An aspartate set among leucines and a valine on a helical surface is the most distinctive residue of this site. The target is a head-tail connector protein from an unclassified Microvirga, and the sequence may represent just one domain of it. The binder is a nanobody of 125 residues. All the structures and binding effects described here come from computation, and none has been measured.

Target sequence: MAEPFVTLEEAKAYLRIDHTDDDVRLGILLRAAQRWALDECRLTEAPTSLVVLDQFKTAALLKLEDLFDGSATGERTLRARELIDSHRVLRV

Starting nanobody: QVQLQESGGGLVQAGGSLRLSCAASGHTRSLLAMGWFRQAPGKEREFVGAISIPTGFTSYADSVKDRFTISRDNAKNTVYLEMNNLKPEDTAVYYCAANGGLPGEEFRPERIDYWGQGTQVTVSS

Predicted structure:
Amino acid sequence: MAEPFVTLEEAKAYLRIDHTDDDVRLGILLRAAQRWALDECRLTEAPTSLVVLDQFKTAALLKLEDLFDGSATGERTLRARELIDSHRVLRV
Amino acid sequence: QVQLQESGGGLVQAGGSLRLSCAASGHTRSLLAMGWFRQAPGKEREFVGAISIPTGFTSYADSVKDRFTISRDNAKNTVYLEMNNLKPEDTAVYYCAANGGLPGEEFRPERIDYWGQGTQVTVSS
């Protein structure tokens, strides 16, 4: 079970949301976006390098924005995949 | 395309402070990183610092990390460079830079997608 690496507060700041009306929905979608980012790279936990972690946070936020807009595979999702693709775990 | 406009440069005495601004316009949603480079006369353009637009993560050159602060205002598509405790060696043309790629470990001139025109900062002793 992976620990969350993006807070709801960070997600709301990114989306420019200053109310609480959507907090339950955002929480669900944020968990999905974070799981998606790790799964795309076959990781069980977020990276520990601060620079790499920032890339994963960015990918999760982009994915979240697509999900929140109702677009599960929009342009932001494609962009997010590009940001983290080089970190895929390649089994040896 | 993205256009970058710097402002806030000028003359300041050593020990003083100055705040530079860089406003982005055009297709700004594609930007993931913005930051600053500087070029003193006769020297190569050098990295000063950068900020991730989505997350606010910042990185700085060692020579400035205790004195300079980068911040952002996403509503205005603007990035700021607050320069404190300025020294004569900080004298340079400061360039805003932006990248549509990864916020990357280093901004490097060959990987920058957009440059501003530059603003002069002069620190007198």

Residues are numbered sequentially along each chain, with no antibody numbering scheme. The aspartate is the target's Asp54, and in the starting model it is covered by the nanobody's CDR2, with Pro54, Thr55 and Phe57 all against the target. From CDR1, Arg29 pairs with target Glu65, and Leu32 lies on target Arg79 and Leu83. Glu105 of CDR3 reaches target Val51, while framework Asn74 makes a backbone hydrogen bond with target Arg16. Each candidate is built from, and compared with, the best design so far, which I call the current lead.

## Candidate 1: Ala33Ser

The replacement Ala33Ser, in CDR1, is predicted to be tolerated, with no real gain. Ala33 has no consistent contact with the target, so an added hydroxyl has no obvious partner there. The variant's pose is too uncertain to say what the serine does, and the starting design remains the current lead.

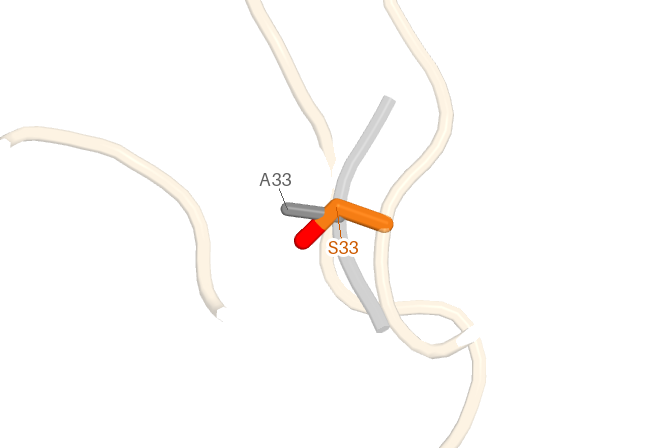
Ala33Ser, with the old side chain in gray and the new one in orange; target residues, blue in these close-ups, are too distant to be drawn here. Throughout, dashed lines are the polar contacts of just the one model drawn; the text goes by what most predictions agree on, which may be fewer bonds.

## Candidate 2: Ser30Asn/Leu32Ser

With Ser30Asn/Leu32Ser, both in CDR1, predicted affinity decreases. Ser30 only grazes target Arg79, whereas Leu32 rests against Arg79 and Leu83. The variant cannot be placed reliably. Losing the leucine's nonpolar surface is a plausible cause, since serine is short and polar, but the two replacements arrive together and neither can be singled out. Both are discarded.

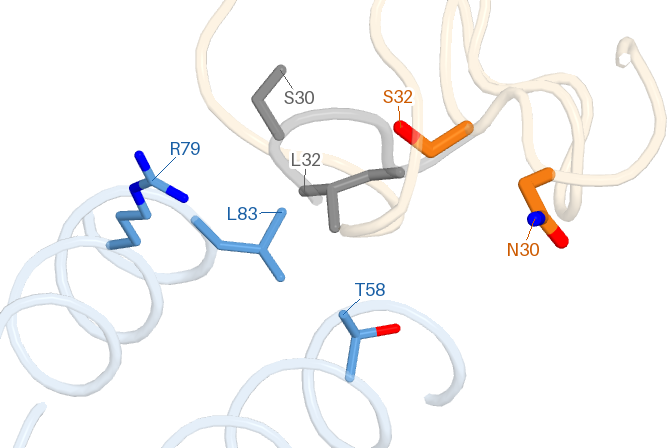
Ser30Asn/Leu32Ser beside target Thr58, Arg79 and Leu83.

## Candidate 3: Pro54Leu

Pro54Leu is predicted to impair binding. This CDR2 proline sits against target Tyr14 and Thr58, and the leucine variant yields no trustworthy pose. Proline offers a compact nonpolar ring and also restrains the backbone, so leucine may fit less well, loosen the loop, or both. The proline stays.

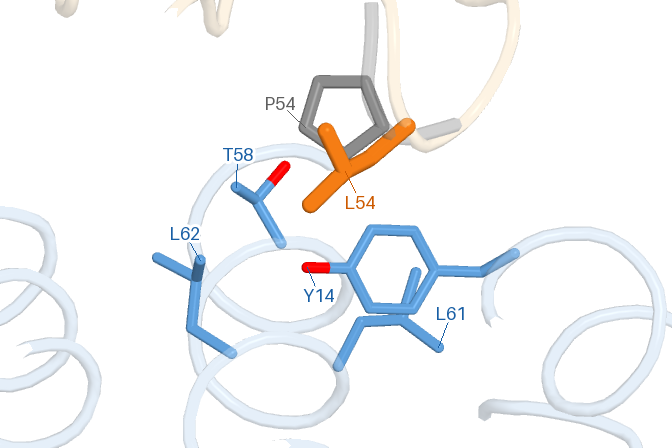
Pro54Leu with target Tyr14, Thr58, Leu61 and Leu62.

## Candidate 4: Thr55Glu

Thr55Glu, at the next CDR2 position, is predicted to be damaging. Thr55 hydrogen-bonds to target Asp54 and lies against both that residue and Lys57. The variant has no dependable model, but the chemistry suggests a reason: glutamate removes a hydroxyl donor and brings a negative charge toward the aspartate. Any attraction to Lys57 is apparently not enough, and the current lead keeps its threonine.

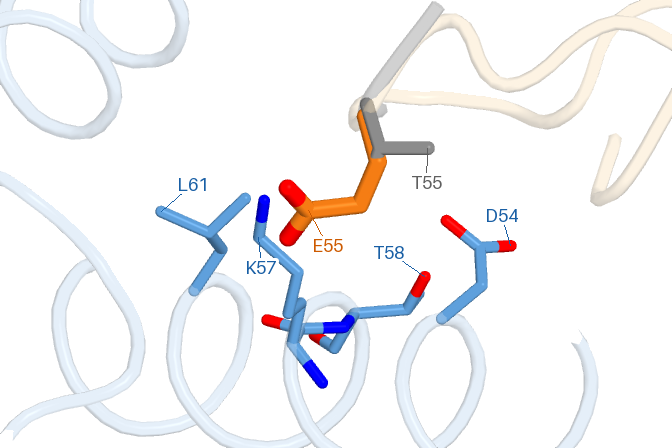
Thr55Glu, laid onto the earlier design's pose, with target Asp54, Lys57, Thr58 and Leu61.

## Candidate 5: Leu102Phe

Predicted affinity is essentially unchanged by Leu102Phe in CDR3. The leucine only brushes target Leu83, while the phenylalanine makes fuller contact with Leu83 and also reaches Gln55. At the same time, the nanobody's Leu32 loses its own contact with Leu83. This looks like one nonpolar side chain taking over from another for no net benefit, and the replacement is not adopted.

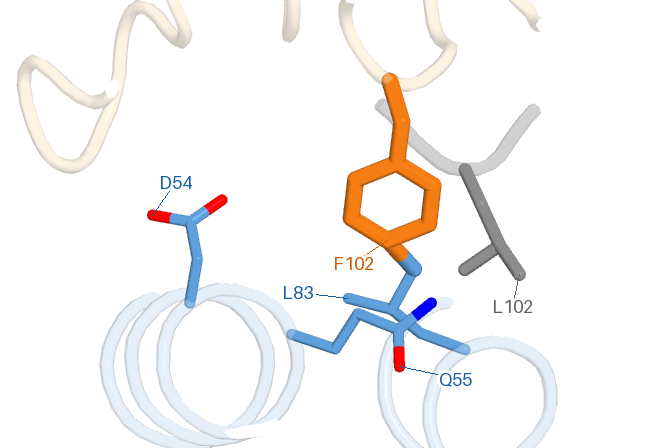
Leu102Phe near target Asp54, Gln55 and Leu83.

## Candidate 6: Gly100Arg/Glu105Met

The CDR3 pair Gly100Arg/Glu105Met is predicted to improve binding. Gly100 is in marginal contact with target Arg79, and Arg100 forms a backbone hydrogen bond with it. Glu105 lies against target Val51, whereas Met105 has no persistent contact in this model.

The new hydrogen bond may help, as may a loop made less flexible by losing a glycine. Taking a carboxylate away from a nonpolar valine, not far from the target's Asp54, could also be favorable. The credit cannot be divided, and both replacements go forward in the new current lead.

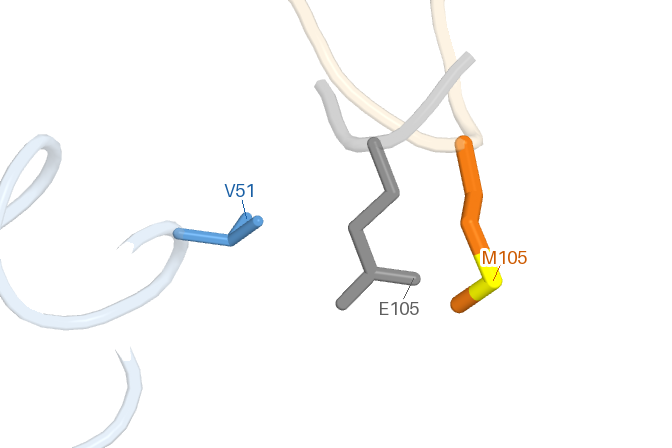
Glu105Met next to target Val51.

## Candidate 7: Ser52Gly/Phe57Ser

Ser52Gly/Phe57Ser, in CDR2, is predicted to be severely damaging. In the current lead, Ser52 hydrogen-bonds to target Asp54, and Phe57 spreads over Leu50, Val51 and Asp54. The variant gives no reliable pose. It strips a hydroxyl and an aromatic ring from the same patch, and either loss could contribute. Neither replacement is kept.

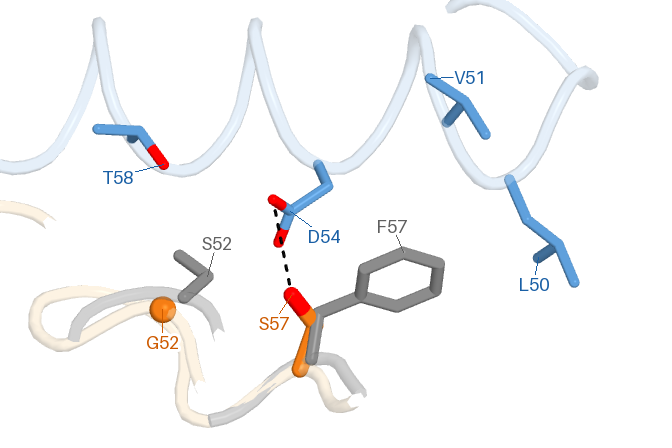
Ser52Gly/Phe57Ser with target Leu50, Val51, Asp54 and Thr58.

## Candidate 8: Ser52Thr

Predicted affinity increases with Ser52Thr. Threonine preserves the serine's hydrogen bond to target Asp54 and adds close packing against the same residue. The extra methyl group probably fills a little space, and the branched side chain may hold the hydroxyl in a useful orientation. Thr52 joins Arg100 and Met105 in the current lead.

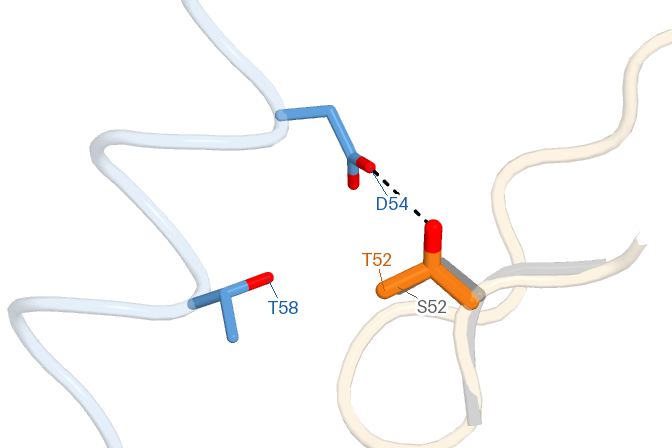
Ser52Thr beside target Asp54 and Thr58.

## Candidate 9: Arg29Leu

In CDR1, Arg29Leu is predicted to impair binding. Arg29 makes a salt bridge with target Glu65, though it also lies near the like charge of target Arg76. Leucine gives up both interactions and finds no lasting contact of its own. I infer that the salt bridge is worth more than the repulsion costs. The arginine is retained.

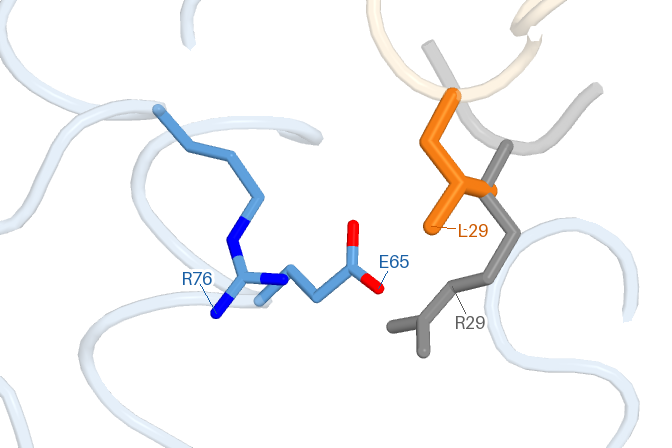
Arg29Leu with target Glu65 and Arg76.

## Candidate 10: Thr55Val

Thr55Val causes a large decrease in predicted affinity. In the current lead, Thr55 hydrogen-bonds to target Asp54 and fits against Asp54, Lys57 and Thr58; with valine, the pose becomes uncertain. Valine has nearly the shape of threonine, with a methyl in place of the hydroxyl, which makes this an informative comparison. Together with the glutamate result, it suggests that the position needs a hydrogen-bond donor for the aspartate. Thr55 stays.

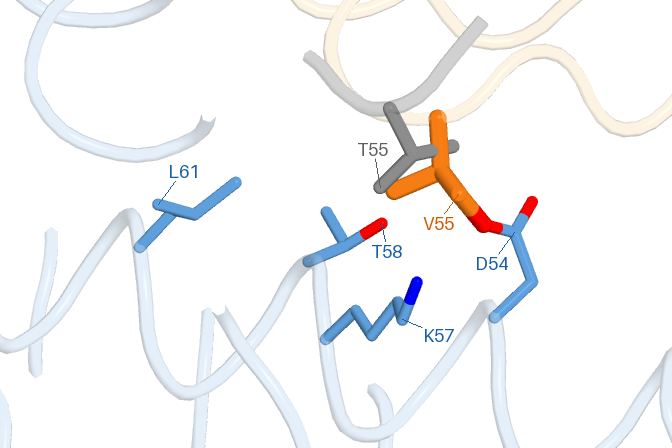
Thr55Val among target Asp54, Lys57, Thr58 and Leu61.

## Candidate 11: Leu102Trp

Leu102Trp is predicted to be damaging. Tryptophan turns the leucine's light touch on target Leu83 into firmer contact, and the nanobody's Leu32 again loses hold of Leu83. That loss cannot be the whole explanation, because it also accompanies phenylalanine, which is predicted to be tolerated in the starting design. Tryptophan lacks the phenylalanine's contact with target Gln55 and may simply be too bulky. The current lead keeps Leu102.

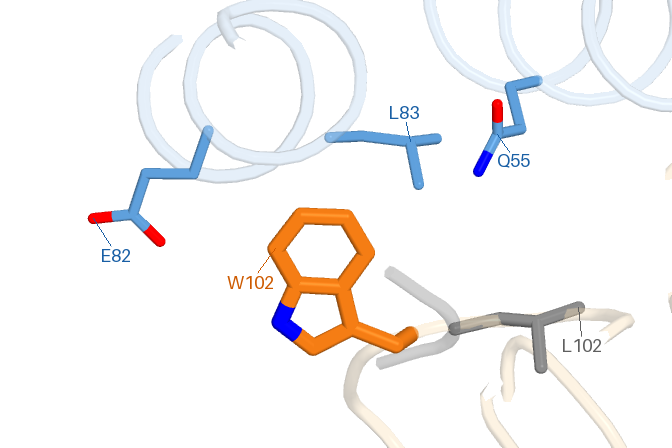
Leu102Trp near target Gln55, Glu82 and Leu83.

## Candidate 12: Asn99Ser

Asn99Ser, near the start of CDR3, is predicted to be advantageous. Neither side chain makes a sustained contact with the target, so the contacts do not explain the gain. An effect on the shape of the loop is possible, but that is conjecture. Ser99 is carried forward into the current lead.

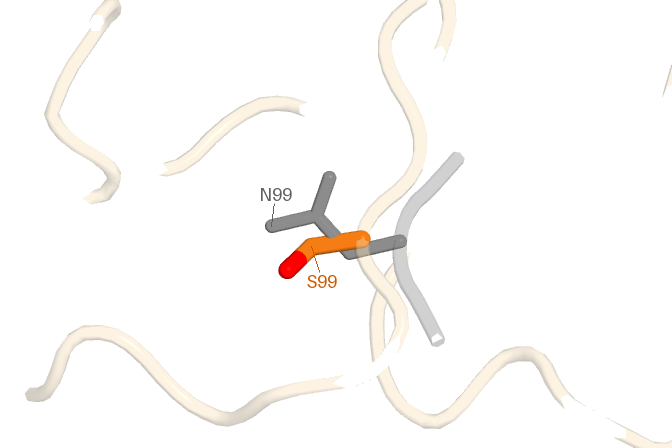
Asn99Ser, with no target residue near enough to draw.

## Candidate 13: Glu106Gly/Arg111Glu

Glu106Gly/Arg111Glu leaves predicted affinity about where it is. Neither CDR3 position engages the target consistently, before or after. Removing one charge and reversing another seems to matter little at these positions, although opposing effects could cancel. The pair is not taken up.

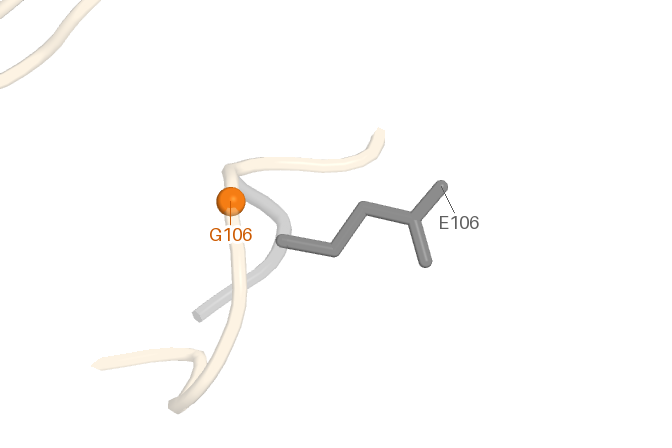
Glu106Gly, with no target residue within drawing distance.

## Candidate 14: Pro54Ile/Phe57Ser

Pro54Ile/Phe57Ser is predicted to impair binding severely. Isoleucine keeps the proline's contacts with target Tyr14 and Thr58 and extends to Leu61 and Leu62. Serine hydrogen-bonds to target Asp54 but gives up the phenylalanine's packing against Leu50, Val51 and Asp54. Elsewhere, the nanobody's Leu32 loses contact with target Leu62, and its Arg29 is no longer close to target Arg16.

New contacts and one relieved repulsion evidently do not make up for what is lost. Phe57Ser has now appeared in two pairs with large predicted losses, which casts suspicion on it, but it is not isolated in either, and losing the proline may also be costly. Both replacements are dropped.

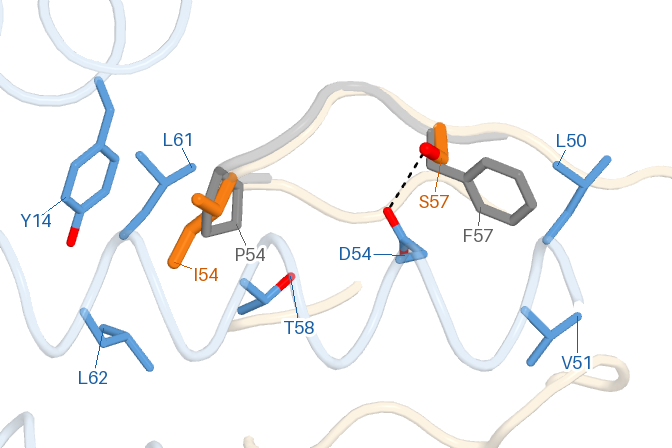
Pro54Ile/Phe57Ser with target Tyr14, Leu50, Val51, Asp54, Thr58, Leu61 and Leu62.

## Candidate 15: Thr52Leu

With Thr52Leu, predicted affinity decreases sharply. Thr52 both hydrogen-bonds to target Asp54 and nestles against it, while the leucine variant cannot be positioned with confidence. Leucine has no donor and would bring a larger nonpolar group up to a carboxylate. The predicted benefit of threonine over serine therefore seems to depend on adding only a little bulk while keeping the hydroxyl. Thr52 is retained.

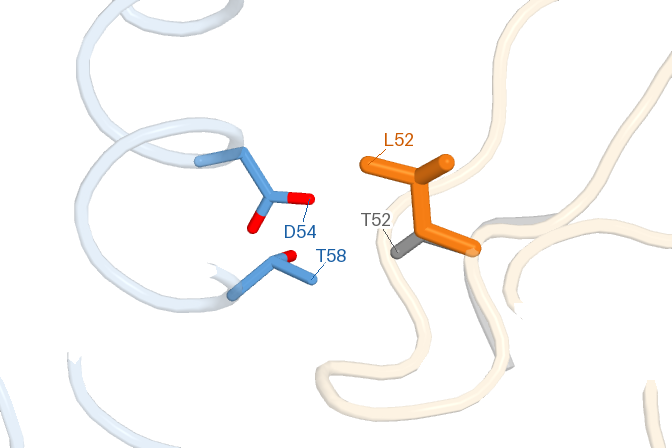
Thr52Leu beside target Asp54 and Thr58.

## Candidate 16: Ala33Ser

Ala33Ser, now made in the current lead, is again predicted to be tolerated without benefit. This time the model can be read, and serine, like alanine, has no regular contact with the target. The position appears indifferent to this small change in either background, and alanine stays.

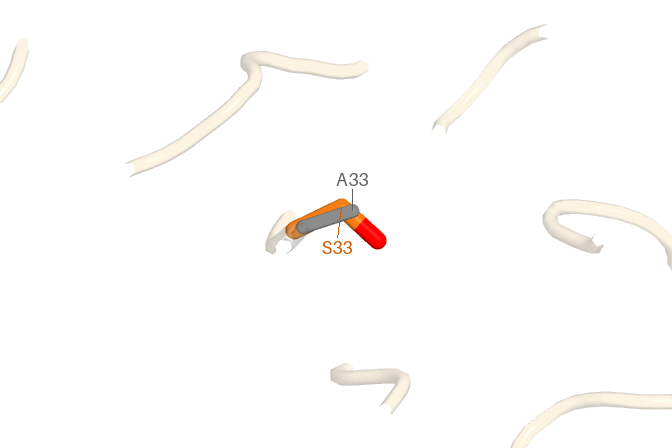
Ala33Ser, with no target residue close enough to appear.

## Candidate 17: Met105Ser

Predicted affinity decreases with Met105Ser. In the current lead, Met105 does lie against target Val51, and serine keeps a contact there. The other changes are spread around the interface: the nanobody's Pro103 gains contact with target Leu83, and its Glu106 hydrogen-bonds to target Gln55, but Leu32 comes away from target Arg79, and Leu102 from target Gln55 and Thr58. The longer, nonpolar methionine may suit the valine better and help seat CDR3. It remains in the current lead.

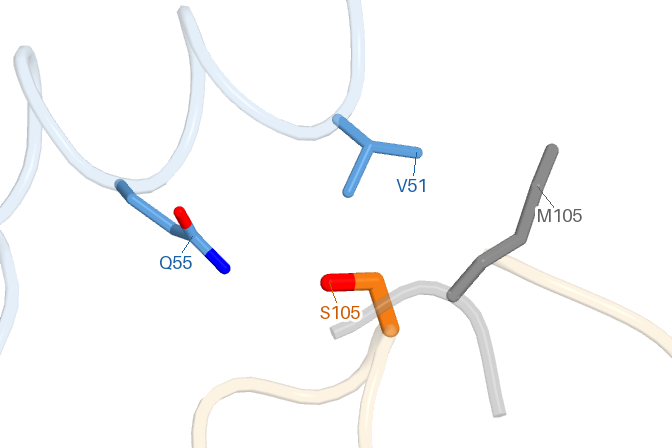
Met105Ser with target Val51 and Gln55.

## Candidate 18: Phe57Asn

Phe57Asn is predicted to impair binding. Asparagine stays against target Asp54 and gains a hydrogen bond to it, but loses the ring's contacts with Leu50 and Val51. Here position 57 changes alone, and the result suggests that covering those nonpolar residues is worth more than another bond to the aspartate. That reading also fits both pairs containing Phe57Ser. The phenylalanine is kept.

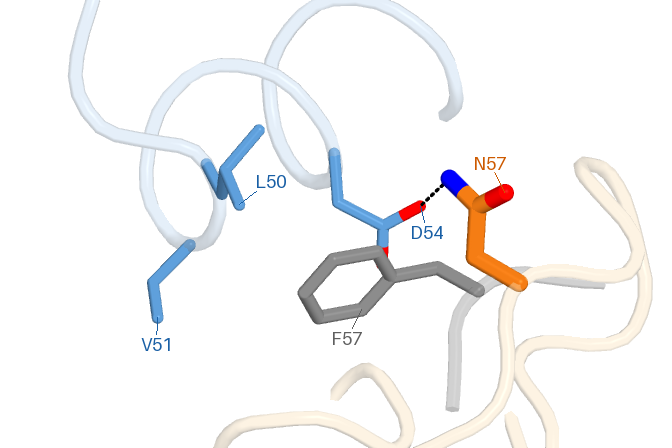
Phe57Asn with target Leu50, Val51 and Asp54.

## Candidate 19: Gly104Met

Gly104Met, in CDR3, makes no appreciable difference to predicted affinity. The glycine just skims target Val51, and methionine establishes no stable contact. The added side chain seems to be accommodated without being used, so the current lead stands.

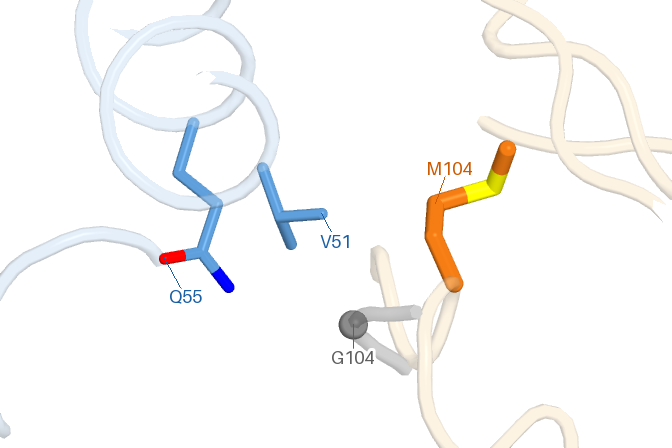
Gly104Met near target Val51 and Gln55.

## The final design and what the target wants

The best design overall is candidate 12, which carries Ser52Thr/Asn99Ser/Gly100Arg/Glu105Met. Its predicted affinity is far higher than that of the starting nanobody, although the modelled interface is only moderately certain.

Final nanobody: QVQLQESGGGLVQAGGSLRLSCAASGHTRSLLAMGWFRQAPGKEREFVGAITIPTGFTSYADSVKDRFTISRDNAKNTVYLEMNNLKPEDTAVYYCAASRGLPGMEFRPERIDYWGQGTQVTVSS

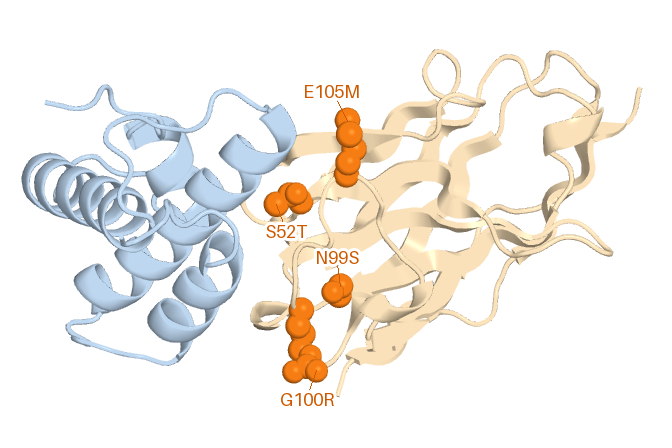
The whole final complex, with the target in pale blue, the nanobody in pale orange and the side chains that differ from the start as orange spheres.

The predictions favor a CDR2 that meets the target's Asp54 with small hydroxyl-bearing side chains, best supplied here by threonine at both 52 and 55. Beside them, they favor Phe57 covering target Leu50 and Val51, and a compact Pro54 against target Tyr14 and Thr58.

In CDR1, the models favor a positive charge at 29 to pair with target Glu65, even with target arginines nearby. Leu32 contacts target Thr58, Leu62, Arg79 and Leu83 in the final model and seems worth keeping, though it is never changed alone. In CDR3, Met105 is preferred to serine against target Val51, and a medium-sized nonpolar residue at 102 suits the surface around target Leu83. Arg100, with its backbone hydrogen bond to target Arg79, is supported only as part of a pair, and Ser99 is favored for reasons the contacts do not reveal. The changes tried at 33, 104, 106 and 111 offer no predicted gain.

The predictions argue against putting an acidic or purely nonpolar side chain in place of the hydroxyls facing the aspartate, against trading the ring at 57 for a small polar group even when it adds a hydrogen bond, and against enlarging 54 to leucine or 102 to tryptophan.